Target, a PIN domain nuclease from Gammaproteobacteria: MKLFLIDTHILLWWLCESPRLRPEIKNLIANPYNEIYVSSVSLWEASIKRALGRLEFDQEEILIAIEYGRFRELPITVQHGLVAGNLPRHHDDPFDRMLIAQAQVEGLSIIT

Starting nanobody (VHH), numbered sequentially along the chain: EVQLVESGGGLVQAGGSLRLSCVASGITIENNEMAWYRQPPGNERDWVATIFRTRTHYADSVKGRFTVSRDNAKNTLYLQMNSLEPEDTATYYCWDQYSRIWGQGTLVTVSS

Folding the sequences together gives this model.
Amino acid sequence: MKLFLIDTHILLWWLCESPRLRPEIKNLIANPYNEIYVSSVSLWEASIKRALGRLEFDQEEILIAIEYGRFRELPITVQHGLVAGNLPRHHDDPFDRMLIAQAQVEGLSIIT
Amino acid sequence: EVQLVESGGGLVQAGGSLRLSCVASGITIENNEMAWYRQPPGNERDWVATIFRTRTHYADSVKGRFTVSRDNAKNTLYLQMNSLEPEDTATYYCWDQYSRIWGQGTLVTVSS
């Protein structure tokens, strides 16, 4: 049993049957004993891109996928926020910093 | 109580076709992510196909030959298997991601 944290484009590629989703990633998602998390921060970033006209997706399908499908929601906690703020300084954007912090705190392997 | 019961397996010649059924009781599967897996003799259980609402995904080894579908009125998941090959020989299992329940399996034997 392995614990994974996926980026929103992996989620969207799974939902859209995209050929960009590599076979090894499909197999990780399809393994029923793996736990696959989607961060609320990734959905927030995706929603910003959607509002700017740079990304399209069906929000209802995402919600149904979390409730009835492979993916579990990972909400942001106070600990996630503090760890994200204390990460070594790089030219990373705030969304990537939060995803990294959540993965470290929760013991998840990031798939991007 | 949730149950998944597979049927439709049997002996078939290479190049032939079979349609597997998985009848669900105790749950409504309409929104659930459901999947087919197979376990070849002496091997691990491998992913075959997934359906989530109207979206489908297939393992590369079966893409173009197998089709997963469901009939919400009958609460039944199907796997149409065409152009069968001896390496498709396995016990086929139905999986419901929401309830995390396996069916008992149905044996498919493809002879050359």

The site spanned target W14, L15 and E17, the stretch from K26 to E35, and a helix and loop running from E61 to R70. The binder's CDR1 lay against target Y68, CDR2 against W14, L15, E17, E61 and I64, and CDR3 against P32, E35 and Y68 to R70. Framework side chains covered target K26, A30, P32 and Y33.

All structures and effects on binding were computed, and none was measured. Each variant was built on the baseline, the best design up to that point, and compared with it.

## Variant 1: F52V/R55Y

Modeling suggested that, upon F52V/R55Y, the binder gained affinity for the target. In CDR2, F52 had rested on target L15, I64 and A65, whereas valine made no consistent contact. R55 had touched target L15 and E17 and formed a salt bridge with E61, while tyrosine lay against L15 and E61. Elsewhere, binder R100 was no longer near the like-charged target R70. The lost contacts did not explain the gain, and neither mutation could be credited alone. Both entered the baseline.

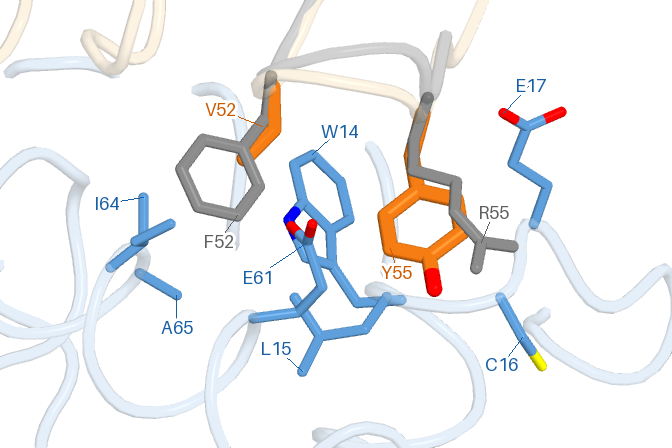
F52V/R55Y near target L15, E17, E61, I64 and A65, with old side chains gray, new ones orange and target residues blue. The close-ups each come from a single predicted structure, whose polar contacts are dashed; the text counts only contacts that most of the models share.

## Variant 2: T54S

In the T54S variant, predicted recognition of the target was about equal to that of the baseline. Both threonine and serine at this CDR2 position only grazed target E61, so the deleted methyl probably contributed little. Binder R100 returned to the vicinity of target R70 with no evident cost. T54 was kept.

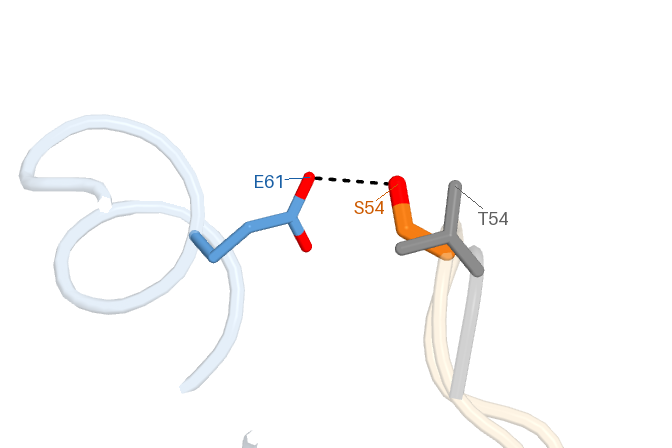
T54S beside target E61.

## Variant 3: N31I

In the N31I variant, the modeled interaction with the target was preserved. Isoleucine in CDR1 leaned on target Y68 as asparagine had, and binder R100 again approached target R70. A more hydrophobic side chain apparently added nothing here, and N31 stayed.

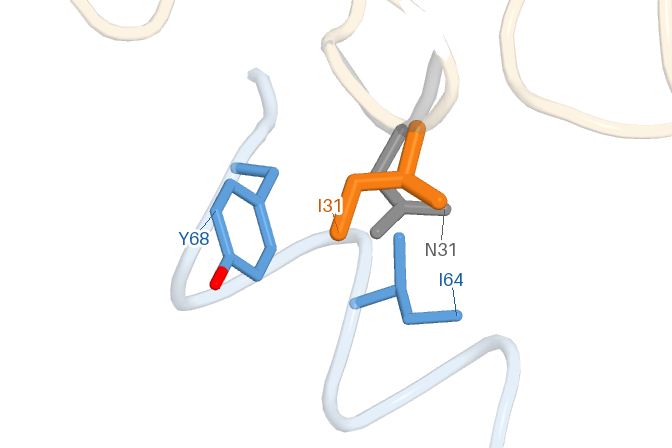
N31I with target I64 and Y68.

## Variant 4: H57F

The H57F variant was expected to bind far more weakly than the baseline. H57 in CDR2 had sat against target W14 and E17 and hydrogen-bonded to the W14 backbone. With phenylalanine, no reliable binding mode emerged. Its ring is larger and lacks nitrogens for hydrogen bonding, either of which may have mattered. The mutation was dropped.

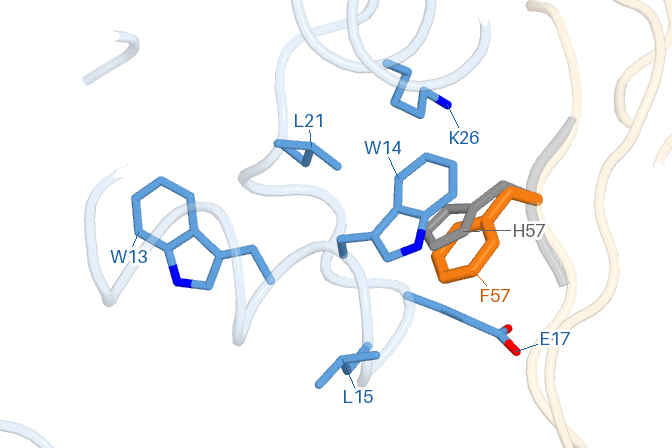
H57F laid onto the baseline pose, near target W14, L15 and E17.

## Variant 5: Y55D

Consider Y55D, which greatly worsened predicted binding. The CDR2 tyrosine had covered target L15 and E61, but the aspartate variant could not be placed with confidence. Arginine and tyrosine, both of which had fitted here, offer reach and packing surface. Aspartate offers little of either and would probably be repelled by target E61 and E17. Y55 was retained.

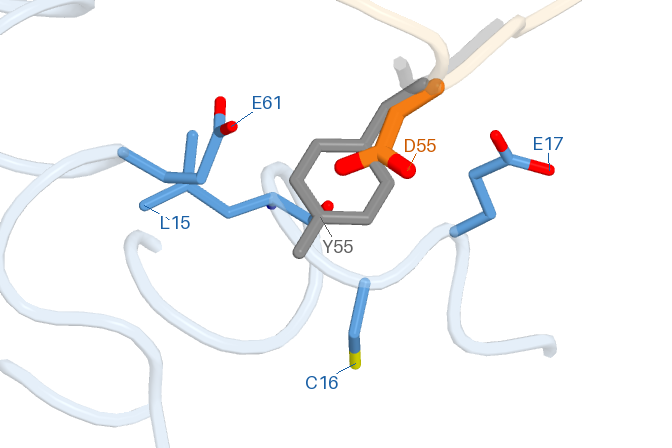
Y55D laid onto the baseline pose, near target L15, E17 and E61.

## Variant 6: N31V

With N31V, the binder was predicted to bind the target about equally well. Valine kept the contact with target Y68, while framework W102 lost its hydrogen bond to target Y33. Three different side chains had now served alike at binder position 31, suggesting a tolerant spot. The baseline was unchanged.

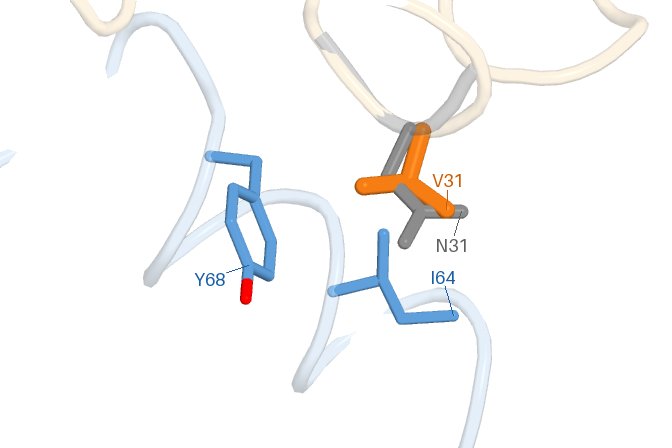
N31V with target I64 and Y68.

## Variant 7: E33D

Modeling suggested that, upon E33D, the binder lost much of its affinity. E33 in CDR1 had formed a backbone-to-backbone hydrogen bond with target Y68, lain along G69 and R70, and hydrogen-bonded to the R70 backbone. Aspartate yielded no dependable complex. It keeps the charge but is one methylene shorter, so reach to this target loop was probably important. E33 was kept.

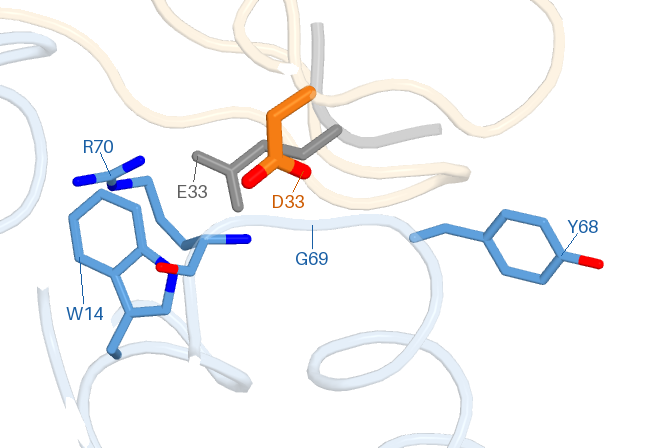
E33D at target Y68, G69 and R70.

## Variant 8: R53I

In the R53I variant, computed recognition of the target roughly matched that of the baseline. R53 in CDR2 had formed salt bridges with target E60 and E61 and rested on I64. Isoleucine kept only the I64 contact. The salt bridges thus seemed dispensable, or were offset by hydrophobic packing. The mutation was not adopted.

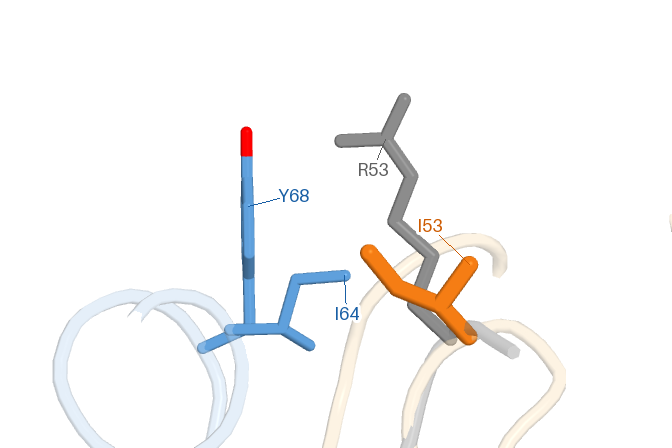
R53I near target I64 and Y68, with the old binder laid onto the new pose.

## Variant 9: H57I

In the H57I variant, the predicted interaction was severely weakened. No credible pose remained to replace histidine's contacts with target W14 and E17. Isoleucine is branched and nonpolar, and its result suggested that the trouble with phenylalanine had gone beyond ring size. H57 stayed.

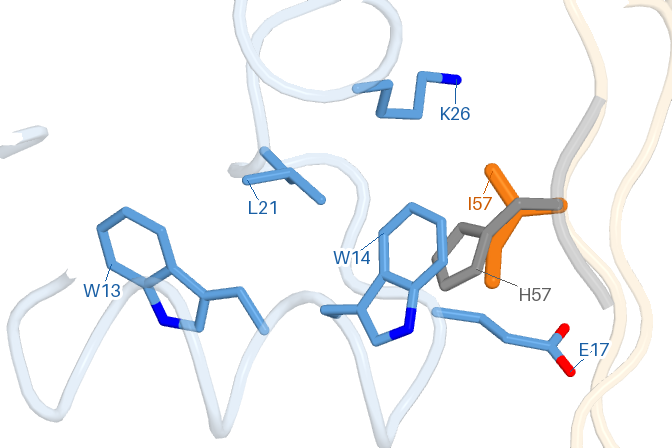
H57I laid onto the baseline pose, near target W14 and E17.

## Variant 10: H57L/Q97I

The H57L/Q97I variant was expected to show much weaker binding than the baseline. Besides removing histidine from beside target W14 and E17, it replaced a CDR3 glutamine that had lain on target G69 and R70. The modeled placement was uncertain. The earlier replacements at binder position 57 made H57L a plausible cause, but Q97I could not be judged separately. Neither was kept.

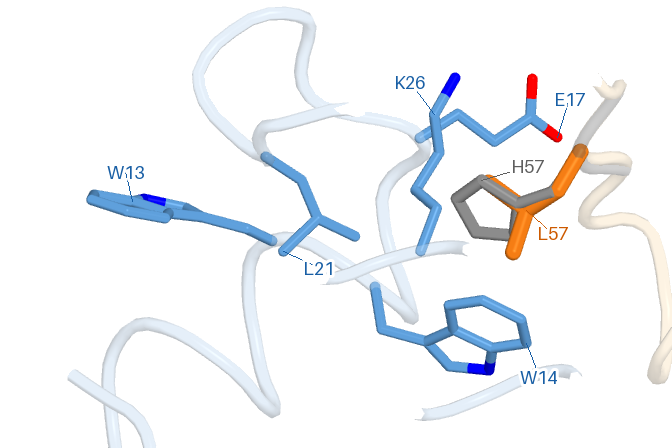
H57L laid onto the baseline pose, near target W14 and E17.

## Variant 11: E33D/R53K

Consider E33D/R53K, which sharply reduced predicted binding and left no trustworthy pose. Lysine retained the charge with which R53 had paired with target E60 and E61, while aspartate again shortened the side chain facing target G69 and R70. E33D alone had caused a similar loss, so this showed only that R53K did not rescue it. Both were discarded.

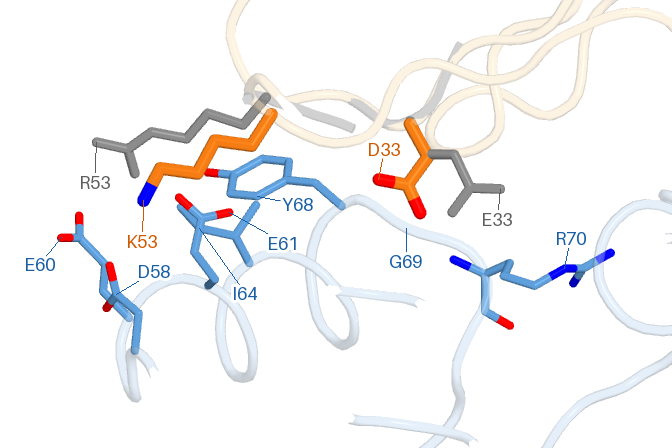
E33D/R53K laid onto the baseline pose, near target E60, E61, I64, Y68, G69 and R70.

## Variant 12: H57P

With H57P, the binder was predicted to bind far worse, and no convincing complex formed. Proline cannot supply histidine's side-chain hydrogen bonding or its flat surface against target W14, and it may also have distorted the CDR2 backbone. It was rejected.

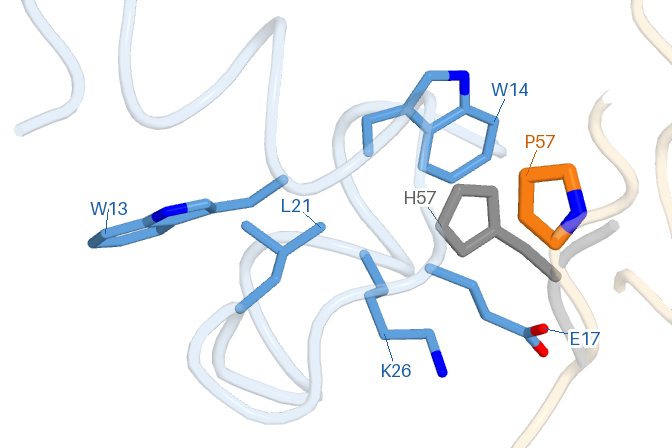
H57P near target W14 and E17.

## Variant 13: H57D/R100G

Modeling suggested that, upon H57D/R100G, affinity fell steeply. Aspartate would put a negative charge beside target E17, where histidine had packed. Glycine removed a CDR3 arginine that had been near the like-charged target R72. Any relief of repulsion was evidently insufficient, and without a reliable pose the two effects could not be separated. Neither mutation was carried forward.

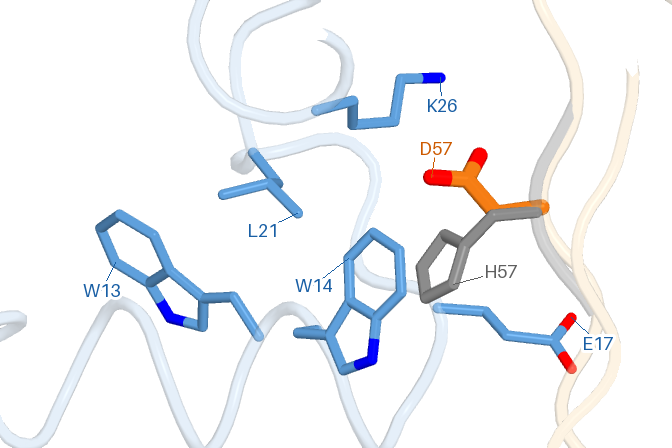
H57D laid onto the baseline pose, near target W14 and E17.

## Variant 14: T50R

In the T50R variant, predicted recognition of the target improved over the baseline. Arginine kept threonine's contact with target W14, although it brought a positive charge near target R70. The rest of CDR2 rearranged its contacts: V52 now met target I64 and Y68, Y55 moved from L15 to I64, and H57 lost both its packing and its hydrogen bond with W14. The gain may have come from this closer fit against the target helix. T50R joined the baseline.

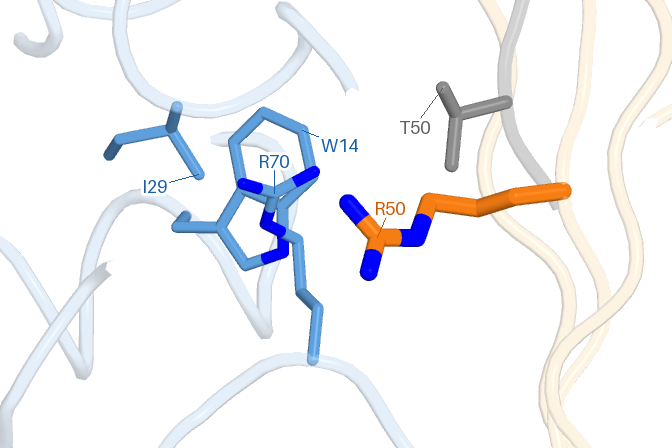
T50R with target W14, I29 and R70.

## Variant 15: N32W

In the N32W variant, the modeled interaction with the target was strengthened. Asparagine in CDR1 had scarcely reached target Y68, whereas tryptophan packed against it. The broad indole ring probably buried aromatic surface that the small amide had left exposed. N32W was carried forward.

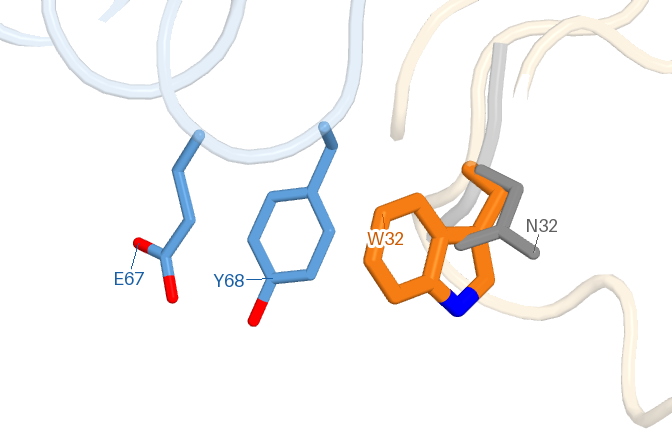
N32W with target E67 and Y68.

## Variant 16: R100L

The R100L variant was expected to bind much more weakly than the baseline. R100 in CDR3 had formed a salt bridge with target E35, and leucine gave no well-defined complex. Losing that charge pair was the likely cause, so R100 was retained.

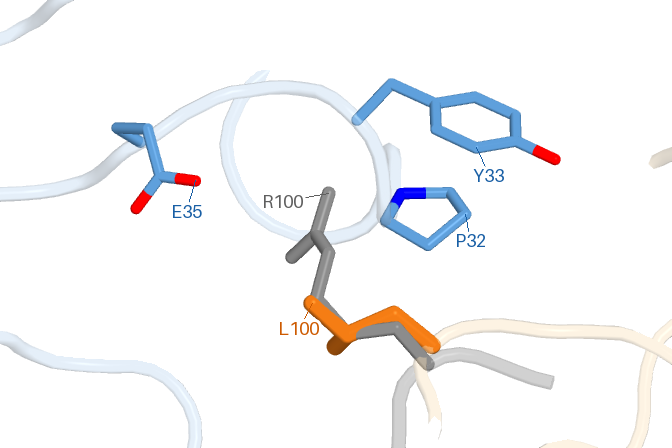
R100L laid onto the baseline pose, near target P32, Y33 and E35.

## The resulting design

The best design carried N32W/T50R/F52V/R55Y. It had a confidently modeled interface and was predicted to bind far better than the starting nanobody.

Final sequence: EVQLVESGGGLVQAGGSLRLSCVASGITIENWEMAWYRQPPGNERDWVARIVRTYTHYADSVKGRFTVSRDNAKNTLYLQMNSLEPEDTATYYCWDQYSRIWGQGTLVTVSS

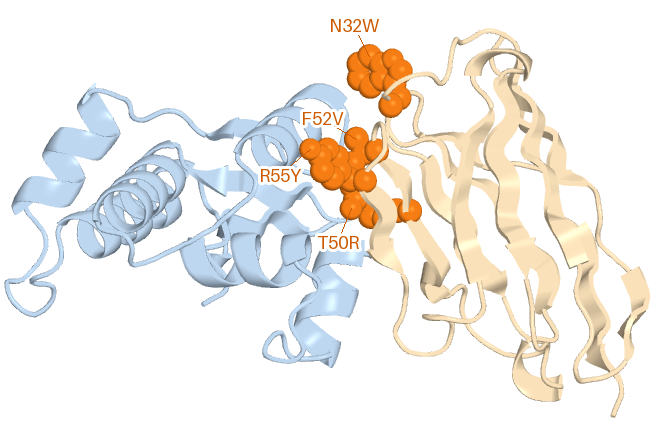
The final complex, with the target pale blue, the binder pale orange and side chains that differ from the start as orange spheres.

## What the target wants

The predictions favored a binder that covered target I64 and Y68, using tryptophan at position 32 and the combination of R50, V52 and Y55. Binder Y55 also ended up hydrogen-bonded to target D58. Framework Y37, W47 and W102, with CDR3 W95, covered target A30, P32 and Y33, but were never varied.

Three polar binder side chains appeared to anchor the interface: a full-length glutamate at 33 for the target's Y68 to R70 segment, arginine at 100 for target E35, and histidine at 57. In the final model, H57 packed against target L15 and E17 and hydrogen-bonded to E61 and the L15 backbone. Its partners had changed, so its value may lie in being a compact, polar ring more than in any one bond.

Binder positions 31, 53 and 54 tolerated the single substitutions tried, without gain. The predictions argued against shortening E33, placing aspartate at 55 near the target's glutamates, exchanging R100 for leucine, or replacing H57.